User: The target is the YlxR domain-containing protein from Meiothermus: MPGKHIPIRQCVACRTRRPKRELLRIVLGEAGPVIDPTGRRPGRGAYVCPDNPECWSEKKLRRFAGAKATELSQALRTLLEGLLPRPS

The starting nanobody, numbered sequentially, is: QVQLQESGGGLVQAGGSLRLSCVASGRIDDDYAMVWFRQAPGKERKFVAAILGIFIRYAESVKGRFTISRDNAKNTVHLQMNSLKPEDTAVYYCHSRDVNTGAEYWGKGTQVTVSS

A model of the two together, with the target as the first chain:
């Protein structure tokens, strides 16, 4: 029998499929994008790689966030930049 | 404003264990990323582990040996370090980042020394 179910989600920016627990949830609220680290906020959510700065670019986020992509890009950079392991 | 204080460092033999704690002076909860970094003498500060909501992440060099955990009721983050190696010798820093503003806070560090 399979050992466990691992929920898989696709990053909205790079389209990579990863376990849900490896992705950061984002909700687009009426007042703008909300970063949802627990996954408990109400609303429709999307997922983004927290460990790949290319996934935080405005251009790659526009399909999901539309006019709010610039704001989301800045929020992600402000939160995540410098938090990730350095590439070797 | 948040102030962070690490504790639990010390001298330990290779293969041993230590548990680091980081106590915050203000409220920390799921709206804060909590991160452990370490810095060996003459080296750059390196990522060790992070907890942000349900997201937990480890550096490859410590995966399977270290465990990060968070106790929001006590404003405390822990780093359980097992199977310690001399290469784990460093000053360990607690770091937090506000999810909403990105404001950063650092502790003063705690020394961990692993002897062979």
């Amino acid at each position: 029998m399979p050992g466990k179910h691992i929920p898989i989600r696709q990053c909205v920016a790079c389209r990579t499929r990863r376990p849900k627990r490896e992705l950061l949830r984002i909700v687009l609220g009426e007042a703008g994008p909300v970063i949802d680290p627990t996954g408990r906020r109400p609303g429709r959510g999307a997922y983004v790689c927290p460990d790949n700065p290319e996934c935080w670019s405005e251009k790659k986020l526009r399909r999901f966030a539309g006019a709010k992509a610039t704001e989301l890009s800045q929020a992600l950079r402000t939160l995540l930049e410098g938090l990730l392991p350095r590439p070797s | 404003q948040v102030q962070l204080q690490e504790s639990g460092g010390g001298l330990v033999q290779a293969g041993g264990s230590l548990r680091l704690s980081c106590v915050a002076s203000g409220r920390i909860d799921d709206d804060y990323a909590m991160v452990w970094f370490r810095q060996a003498p003459g080296k750059e500060r390196k990522f060790v582990a992070a907890i942000l909501g349900i997201f937990i992440r480890y550096a490859e060099s410590v995966k399977g040996r270290f465990t990060i955990s968070r106790d929001n009721a006590k404003n405390t983050v822990h780093l359980q370090m097992n199977s310690l190696k001399p290469e784990d010798t460093a000053v360990y820093y607690c770091h937090s980042r506000d999810v909403n503003t990105g404001a950063e806070y650092w502790g003063k560090g705690t020394q961990v020394t692993v002897s062979s």

Advisor: All structures and binding outcomes here are computed, not measured.

User: The first trial is L52T+F55I+V99F+T101S. The binder's L52 rests on target P37 and L79, F55 on target E22 and P50, and V99 on target I35, P37 and L79; T101 has no steady contact. Would this variant be preferred over the starting design?

Advisor: No, the starting design is predicted to bind far better. The variant has no reliable pose. Reshaping three hydrophobic contacts at once may spoil the fit, but no single mutation can be blamed.

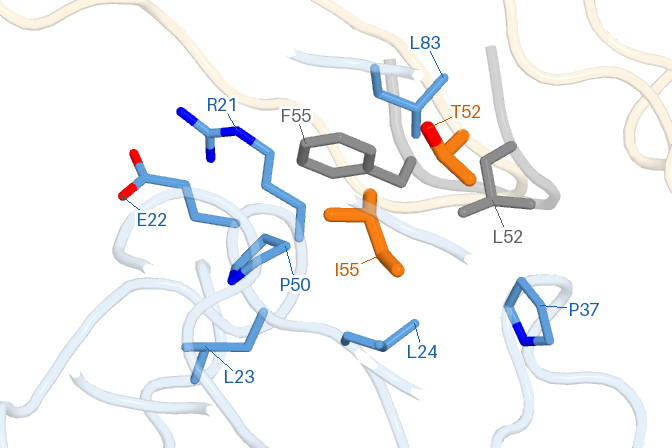
F55I and L52T near target E22, P37 and P50, with old side chains gray, new ones orange and target residues blue. Here and below, any dashes link polar atoms that lie close in one sampled model; the text follows the consensus of the predictions, so the two can differ.

User: In I54A+F55Y, I54 grazes target R21, P37 and T38, and F55 lies against target E22 and P50. Does it bind more tightly?

Advisor: No, predicted binding is weaker, and its placement is uncertain. Alanine removes hydrophobic surface and tyrosine adds a hydroxyl that needs a partner; either could matter.

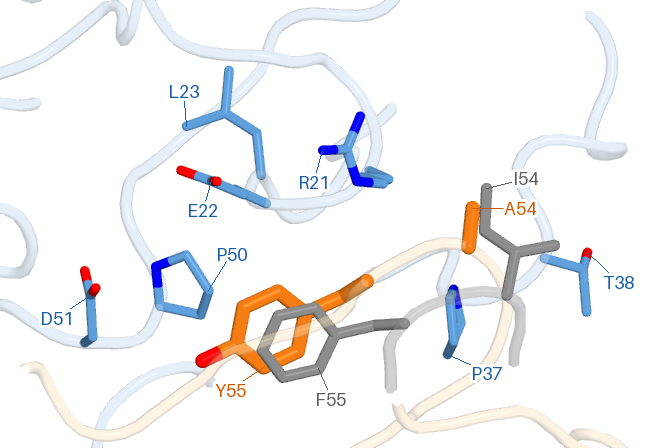
F55Y and I54A beside target R21, E22, P37 and P50.

User: N100V changes a CDR3 residue with no steady target contact. Does it lose or gain affinity?

Advisor: It loses a great deal of predicted affinity, and no dependable pose emerges. The contacts don't explain this; perhaps the asparagine helps shape the loop in this design.

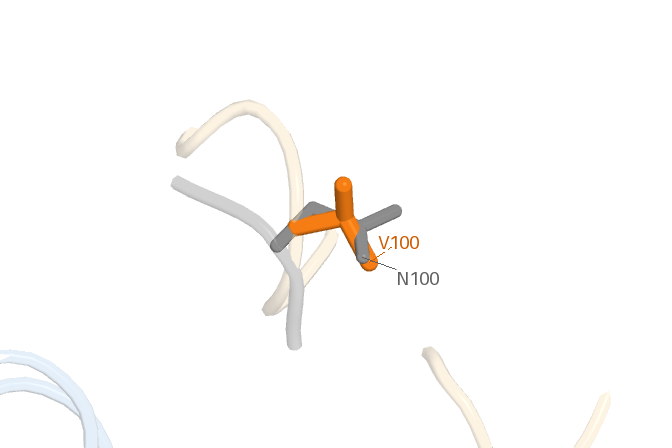
N100V, with no target residue close enough to draw.

User: Next is L52P+G53S+F55L+R97I. L52 and F55 have their starting contacts, G53 brushes target P37 and T38, and R97 hydrogen-bonds to the backbone of target L79 and E81. Does this impair binding?

Advisor: Yes, severely, in the prediction, which cannot place it confidently. Isoleucine cannot make arginine's side-chain hydrogen bonds, and proline may distort CDR2.

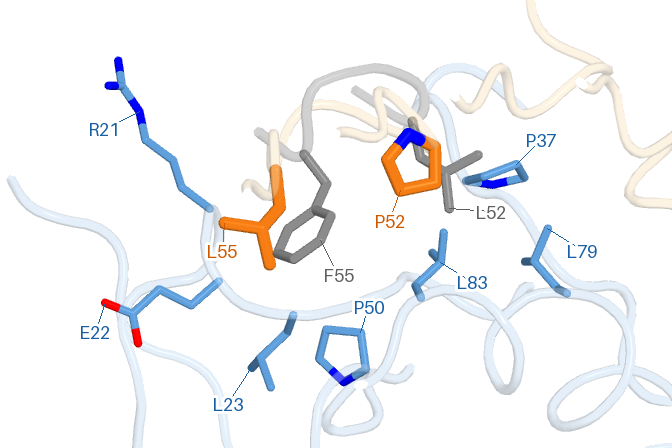
F55L and L52P near target E22, P37, P50 and L79.

User: D31S+G53N+R97K+T101I changes G53, R97 and T101 again, along with D31, which forms a salt bridge with target R41. Is it a better binder?

Advisor: No, it is predicted to be poorer, with no settled pose. Serine lacks the charge for that bridge, and lysine has fewer hydrogen-bond donors than arginine, though neither effect is isolated.

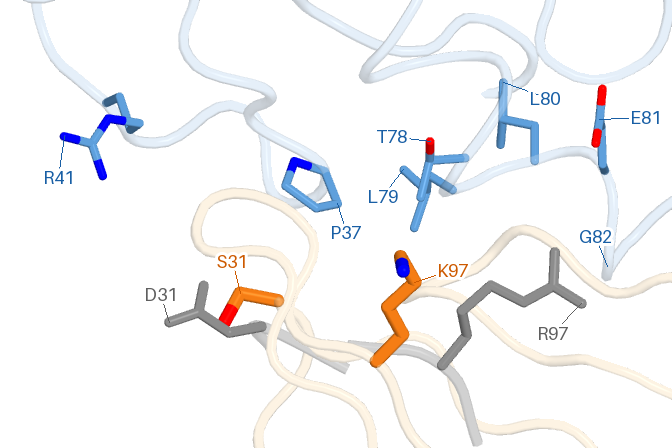
R97K and D31S with target R41, L79 and E81.

User: In D29S+G53L+I54D+N100I, D29 and N100 have no steady contacts, while G53 and I54 skim target P37 and T38. Does binding survive intact?

Advisor: No, predicted binding weakens sharply, and the pose is unresolved. With so little direct contact at stake, altered loop shapes are a possible cause.

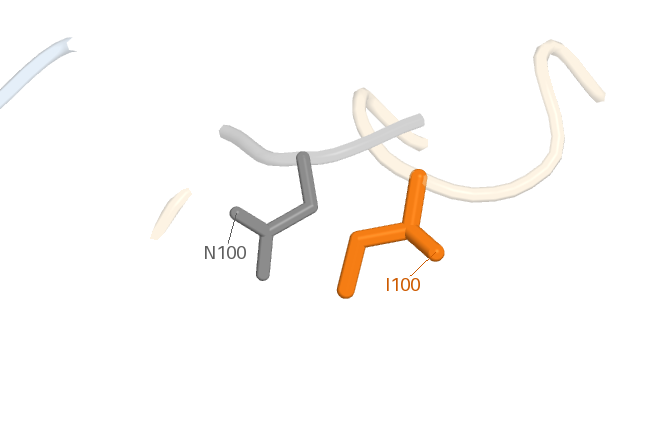
N100I, with no target residue near enough to show.

User: V99L changes the valine that sits on target I35, P37 and L79. Would it be preferred over the running best?

Advisor: No, the running best, still the starting design, is strongly favored in the prediction. There is no trustworthy pose. Leucine is also hydrophobic but reaches farther, and may not fit with the loops as they stand.

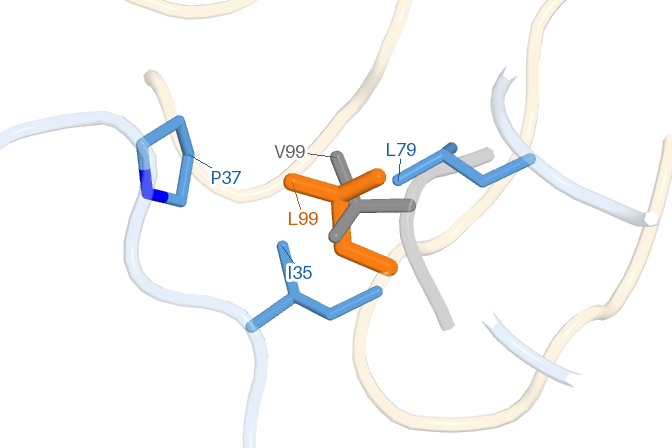
V99L beside target I35, P37 and L79.

User: G53M puts a side chain where glycine just reaches target P37 and T38. Does it bind more tightly?

Advisor: No, computed binding is weaker, without a clear pose. A side chain here may crowd the target in this arrangement.

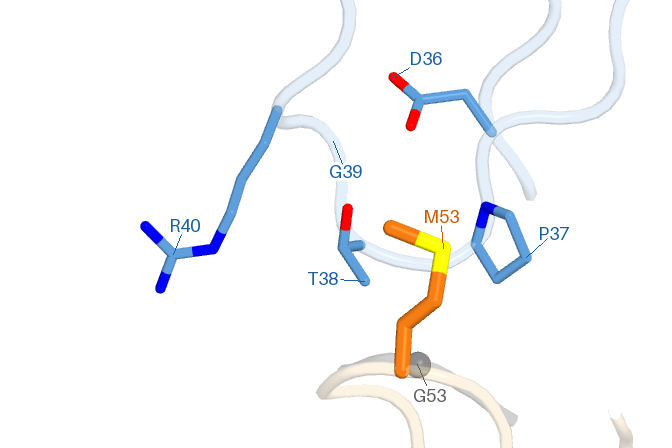
G53M laid onto the earlier design's pose, near target D36, P37 and T38.

User: L52Y+F55Y+R97L+G102S replaces the L52 and F55 packing residues, the hydrogen-bonding R97, and G102, which grazes target T78. Does it lose or gain affinity?

Advisor: It is predicted to lose heavily, again with no firm placement. Added bulk in CDR2 and the loss of arginine's hydrogen bonds are both plausible causes.

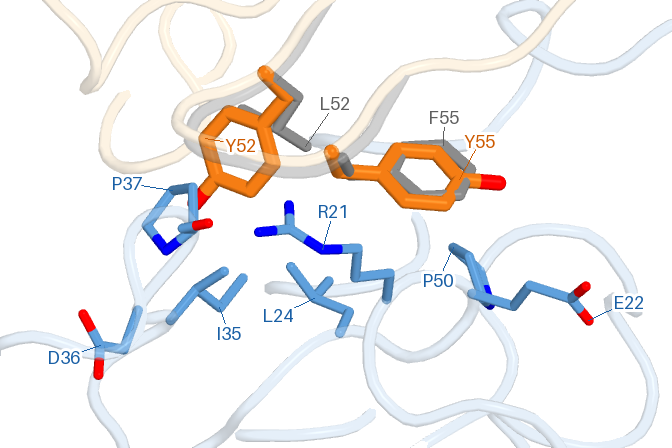
F55Y and L52Y laid onto the earlier design's pose, near target E22, P37 and P50.

User: D31E+F55L alters the salt bridge to target R41 and the ring on target E22 and P50. Does it impair binding?

Advisor: No, it greatly improves predicted binding and becomes the running best. E31 has no steady contact, while L55 keeps target P50. The binder's A33 now meets target L83 and its F47 meets target L84, although its R57 comes near the like-charged target R18. The smaller leucine may let the binder settle onto those hydrophobic residues, but the two mutations share the credit. The R41 bridge appears dispensable.

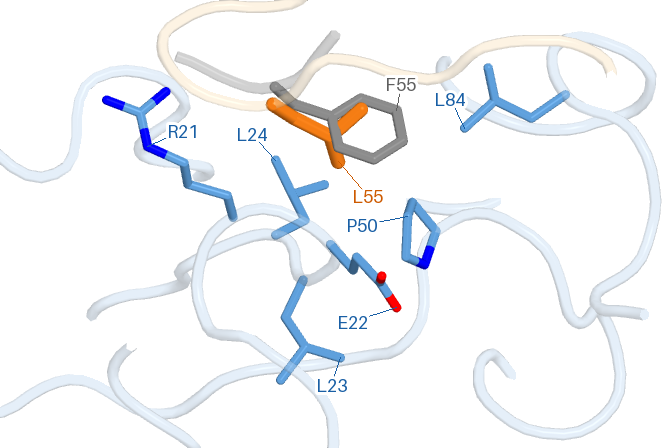
F55L among target E22, L24, P50 and L84.

User: On that design, G53I replaces the glycine lightly touching target P37 and T38. Is it a better binder?

Advisor: No, it is a much poorer one in the prediction. I53 packs against target P37, but the pose shifts. The binder's A33 and V35 lose target L83, I54 loses a backbone hydrogen bond to target P37, and E31 approaches the like-charged target D36. New contacts from I54 to target E22 and N100 to target I35 apparently cannot compensate.

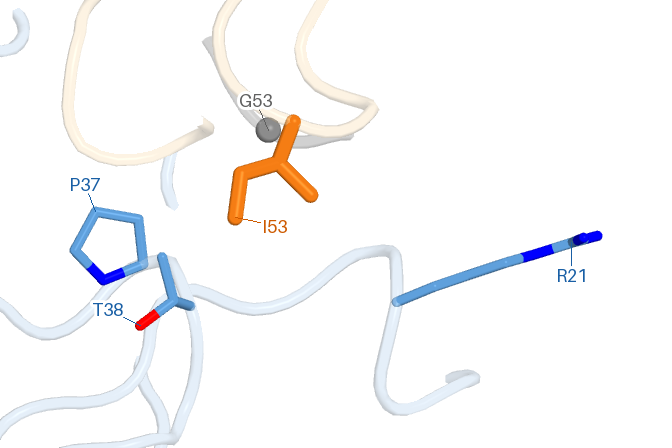
G53I near target R21, P37 and T38, with the old binder laid onto the new pose.

User: G53I+I54E also replaces I54, which leans on target T38 and makes that backbone bond to target P37. Does binding survive intact?

Advisor: No, it is computed to weaken greatly. I53 contacts target P37 and T38, and E54 lies against target R21 without a salt bridge. The binder gains some packing on target L24 and L83, but R97 loses its hydrogen bonds to target L79 and E81, which may cost more.

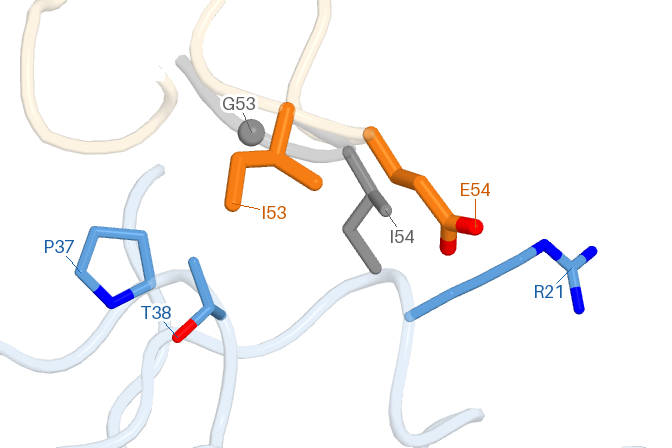
I54E and G53I near target R21, P37 and T38, with the old binder laid onto the new pose.

User: Next comes D30L+L55P+I56S+R57A. D30 rests on target T38, L55 on target P50, and I56 brushes target R21. R57, though near target R18, bridges to target D51 and hydrogen-bonds to the backbone of target P85. Would this be preferred?

Advisor: No, the running best is predicted to bind far better. L30 and S56 keep the old contacts, P55 moves to target E22, L23 and L24, and A57 touches target L84. Losing R57's polar bonds probably hurts, as may the lost packing of A33 on target L83 and L52 on target P37.

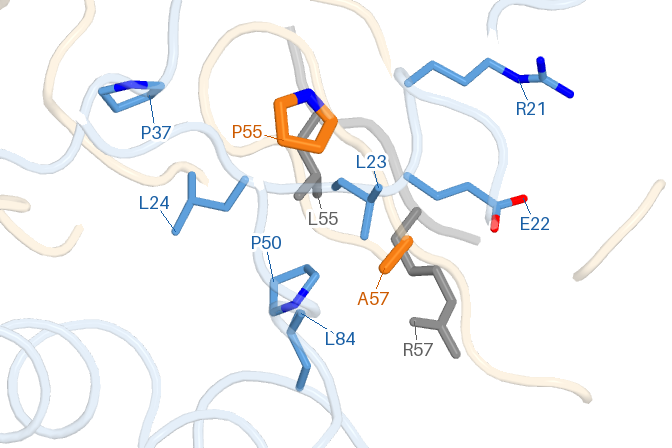
L55P and R57A near target E22, L23, L24 and L84.

User: G53I+I54E+V99L+N100V changes G53 and I54 beside target P37 and T38, V99 on target I35, P37 and L79, and N100, which has no steady partner. Does it bind more tightly?

Advisor: Yes, it is predicted to bind more tightly and becomes the running best. The pose shifts: I53 packs on target R21, L24 and P37, while E54 makes both a salt bridge and a backbone hydrogen bond with target R21. L99 and V100 both cover target P37. L52 moves from target P37 to P50, and R97 loses its bond to target E81.

G53I+I54E fared badly on the same parent, so adding the CDR3 pair makes the difference, although each of those two hurt the starting design. The loops probably depend on each other, with CDR3 covering the proline as CDR2 moves toward target R21.

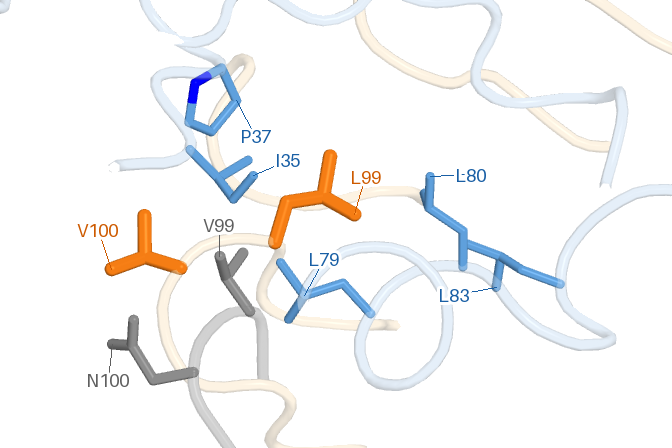
V99L and N100V near target I35, P37 and L79.

User: From there, I53V+L55I changes I53, on target R21, L24 and P37, and L55, on target E22, P50 and D51. Does it lose or gain affinity?

Advisor: It loses much of its predicted affinity. V53 only skims its neighbors, I55 loses target D51, and A33 leaves target L83, though R57 gains target L84. Valine may be too short here, or isoleucine the wrong shape at 55.

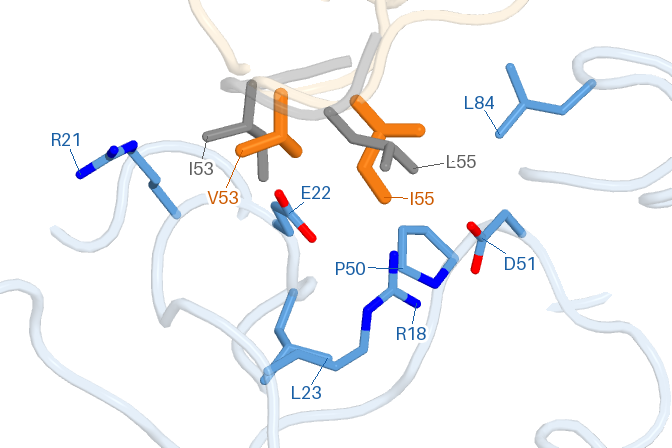
L55I and I53V near target R21, E22, P50 and D51.

User: L52I changes the leucine now resting on target P50. Does it impair binding?

Advisor: No, it improves predicted binding and is carried forward. I52 keeps target P50 and adds target L84. R57 also reaches that leucine, and R97 regains its bond to target E81, while I53 lets go of target P37. Branching nearer the backbone seems to suit the space between target P50 and L84.

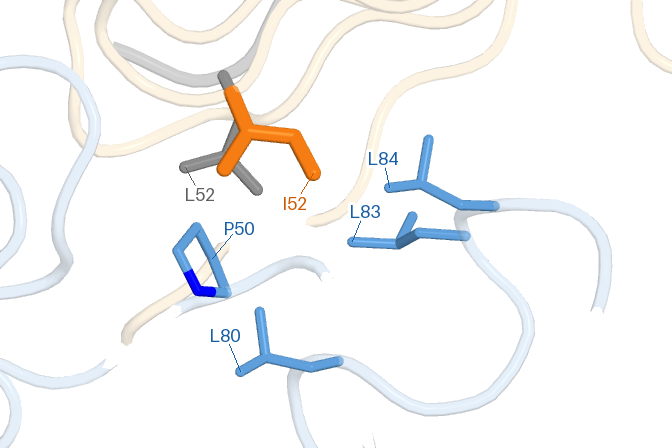
L52I among target P50, L80, L83 and L84.

User: D30G removes the side chain that lies against target T38. Is this a better binder?

Advisor: No, it is predicted to be poorer. G30 makes only glancing contact with target T38. Lost packing, or a more flexible CDR1, could account for that.

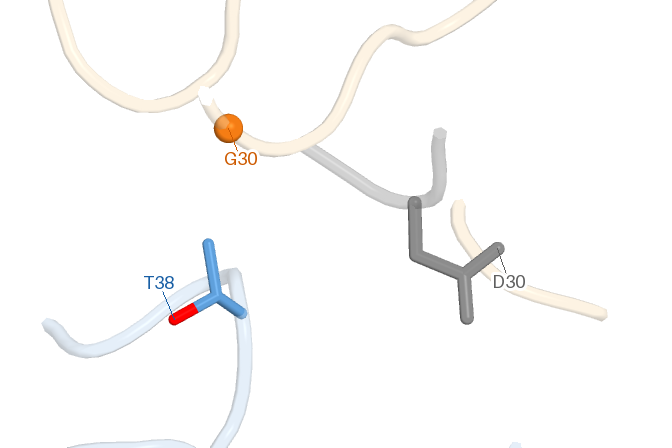
D30G beside target T38, with the old binder laid onto the new pose.

User: I53F+E54P replaces I53, on target R21 and L24, and E54, with its salt bridge and backbone bond to target R21. Does binding survive intact?

Advisor: No, predicted binding falls steeply. F53 sits on target P37 instead. P54 touches target R21 and E22, but proline has neither a charge nor a backbone NH, and both bonds disappear. That probably matters, along with A33 losing target L83 and I52 losing target P50.

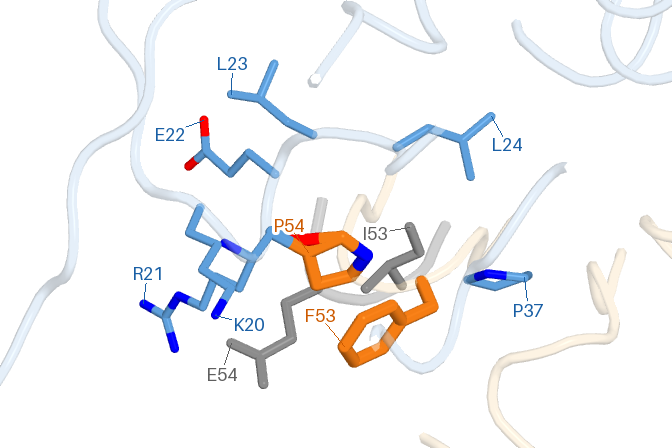
I53F and E54P near target R21, E22, L24 and P37.

User: In D29I+D30S, D29 grazes target T38 and R40, and D30 rests on target T38. Would it be preferred over the running best?

Advisor: No, the prediction favors the running best by a wide margin. Neither new residue holds a steady contact, though E31 now reaches target T38. Together with D30G, this suggests D30's contact is useful; removing two negative charges near target R40 may also contribute.

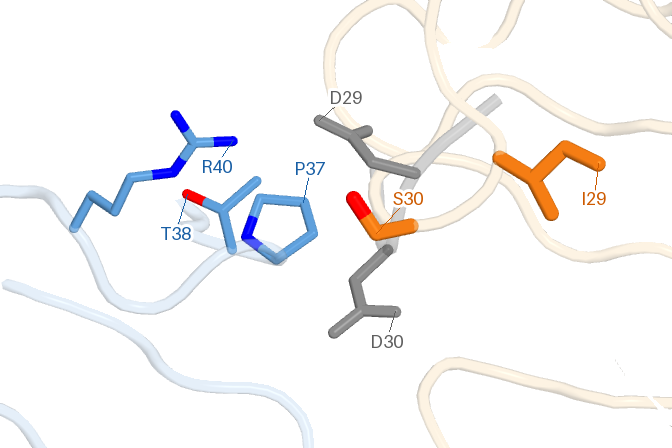
D30S and D29I near target P37, T38 and R40.

User: Which design is best overall?

Advisor: The one carrying D31E+L52I+G53I+I54E+F55L+V99L+N100V. It has a confidently modelled interface and is predicted to bind far better than the start: QVQLQESGGGLVQAGGSLRLSCVASGRIDDEYAMVWFRQAPGKERKFVAAIIIELIRYAESVKGRFTISRDNAKNTVHLQMNSLKPEDTAVYYCHSRDLVTGAEYWGKGTQVTVSS

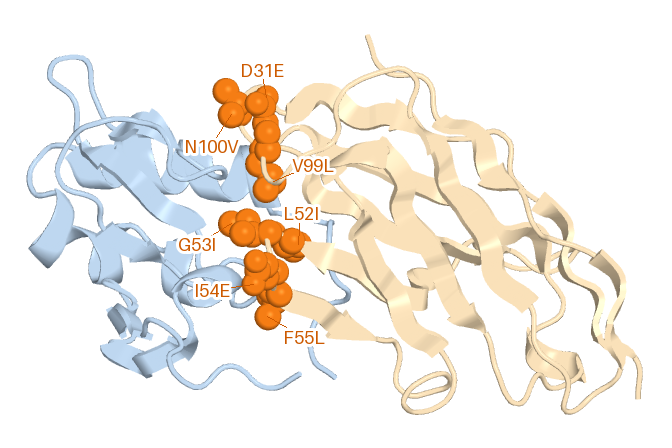
The whole final complex, with the target pale blue, the binder pale orange and side chains that differ from the start as orange spheres.

User: What does this target want from a binder?

Advisor: The predictions favor closely fitted aliphatic side chains in CDR2: I52 on target P50 and L84, I53 on target R21 and L24, and L55 against target E22 and D51. In CDR3, hydrophobic L99 and V100 cover target P37, while the binder's A33 and F47 meet target L83, L84 and P85.

Around that packing, they favor an acidic E54 paired with target R21, a basic R57 paired with target D51, R97 bonding to the backbone of target L79 and E81, and D30 against target T38.

They disfavor glycine at 30 and, though only in combinations, prolines or new aromatic rings in CDR2 and replacement of R57 or R97. Positions 53, 54, 99 and 100 are best treated as a group, since mutations that lowered predicted binding separately raised it together.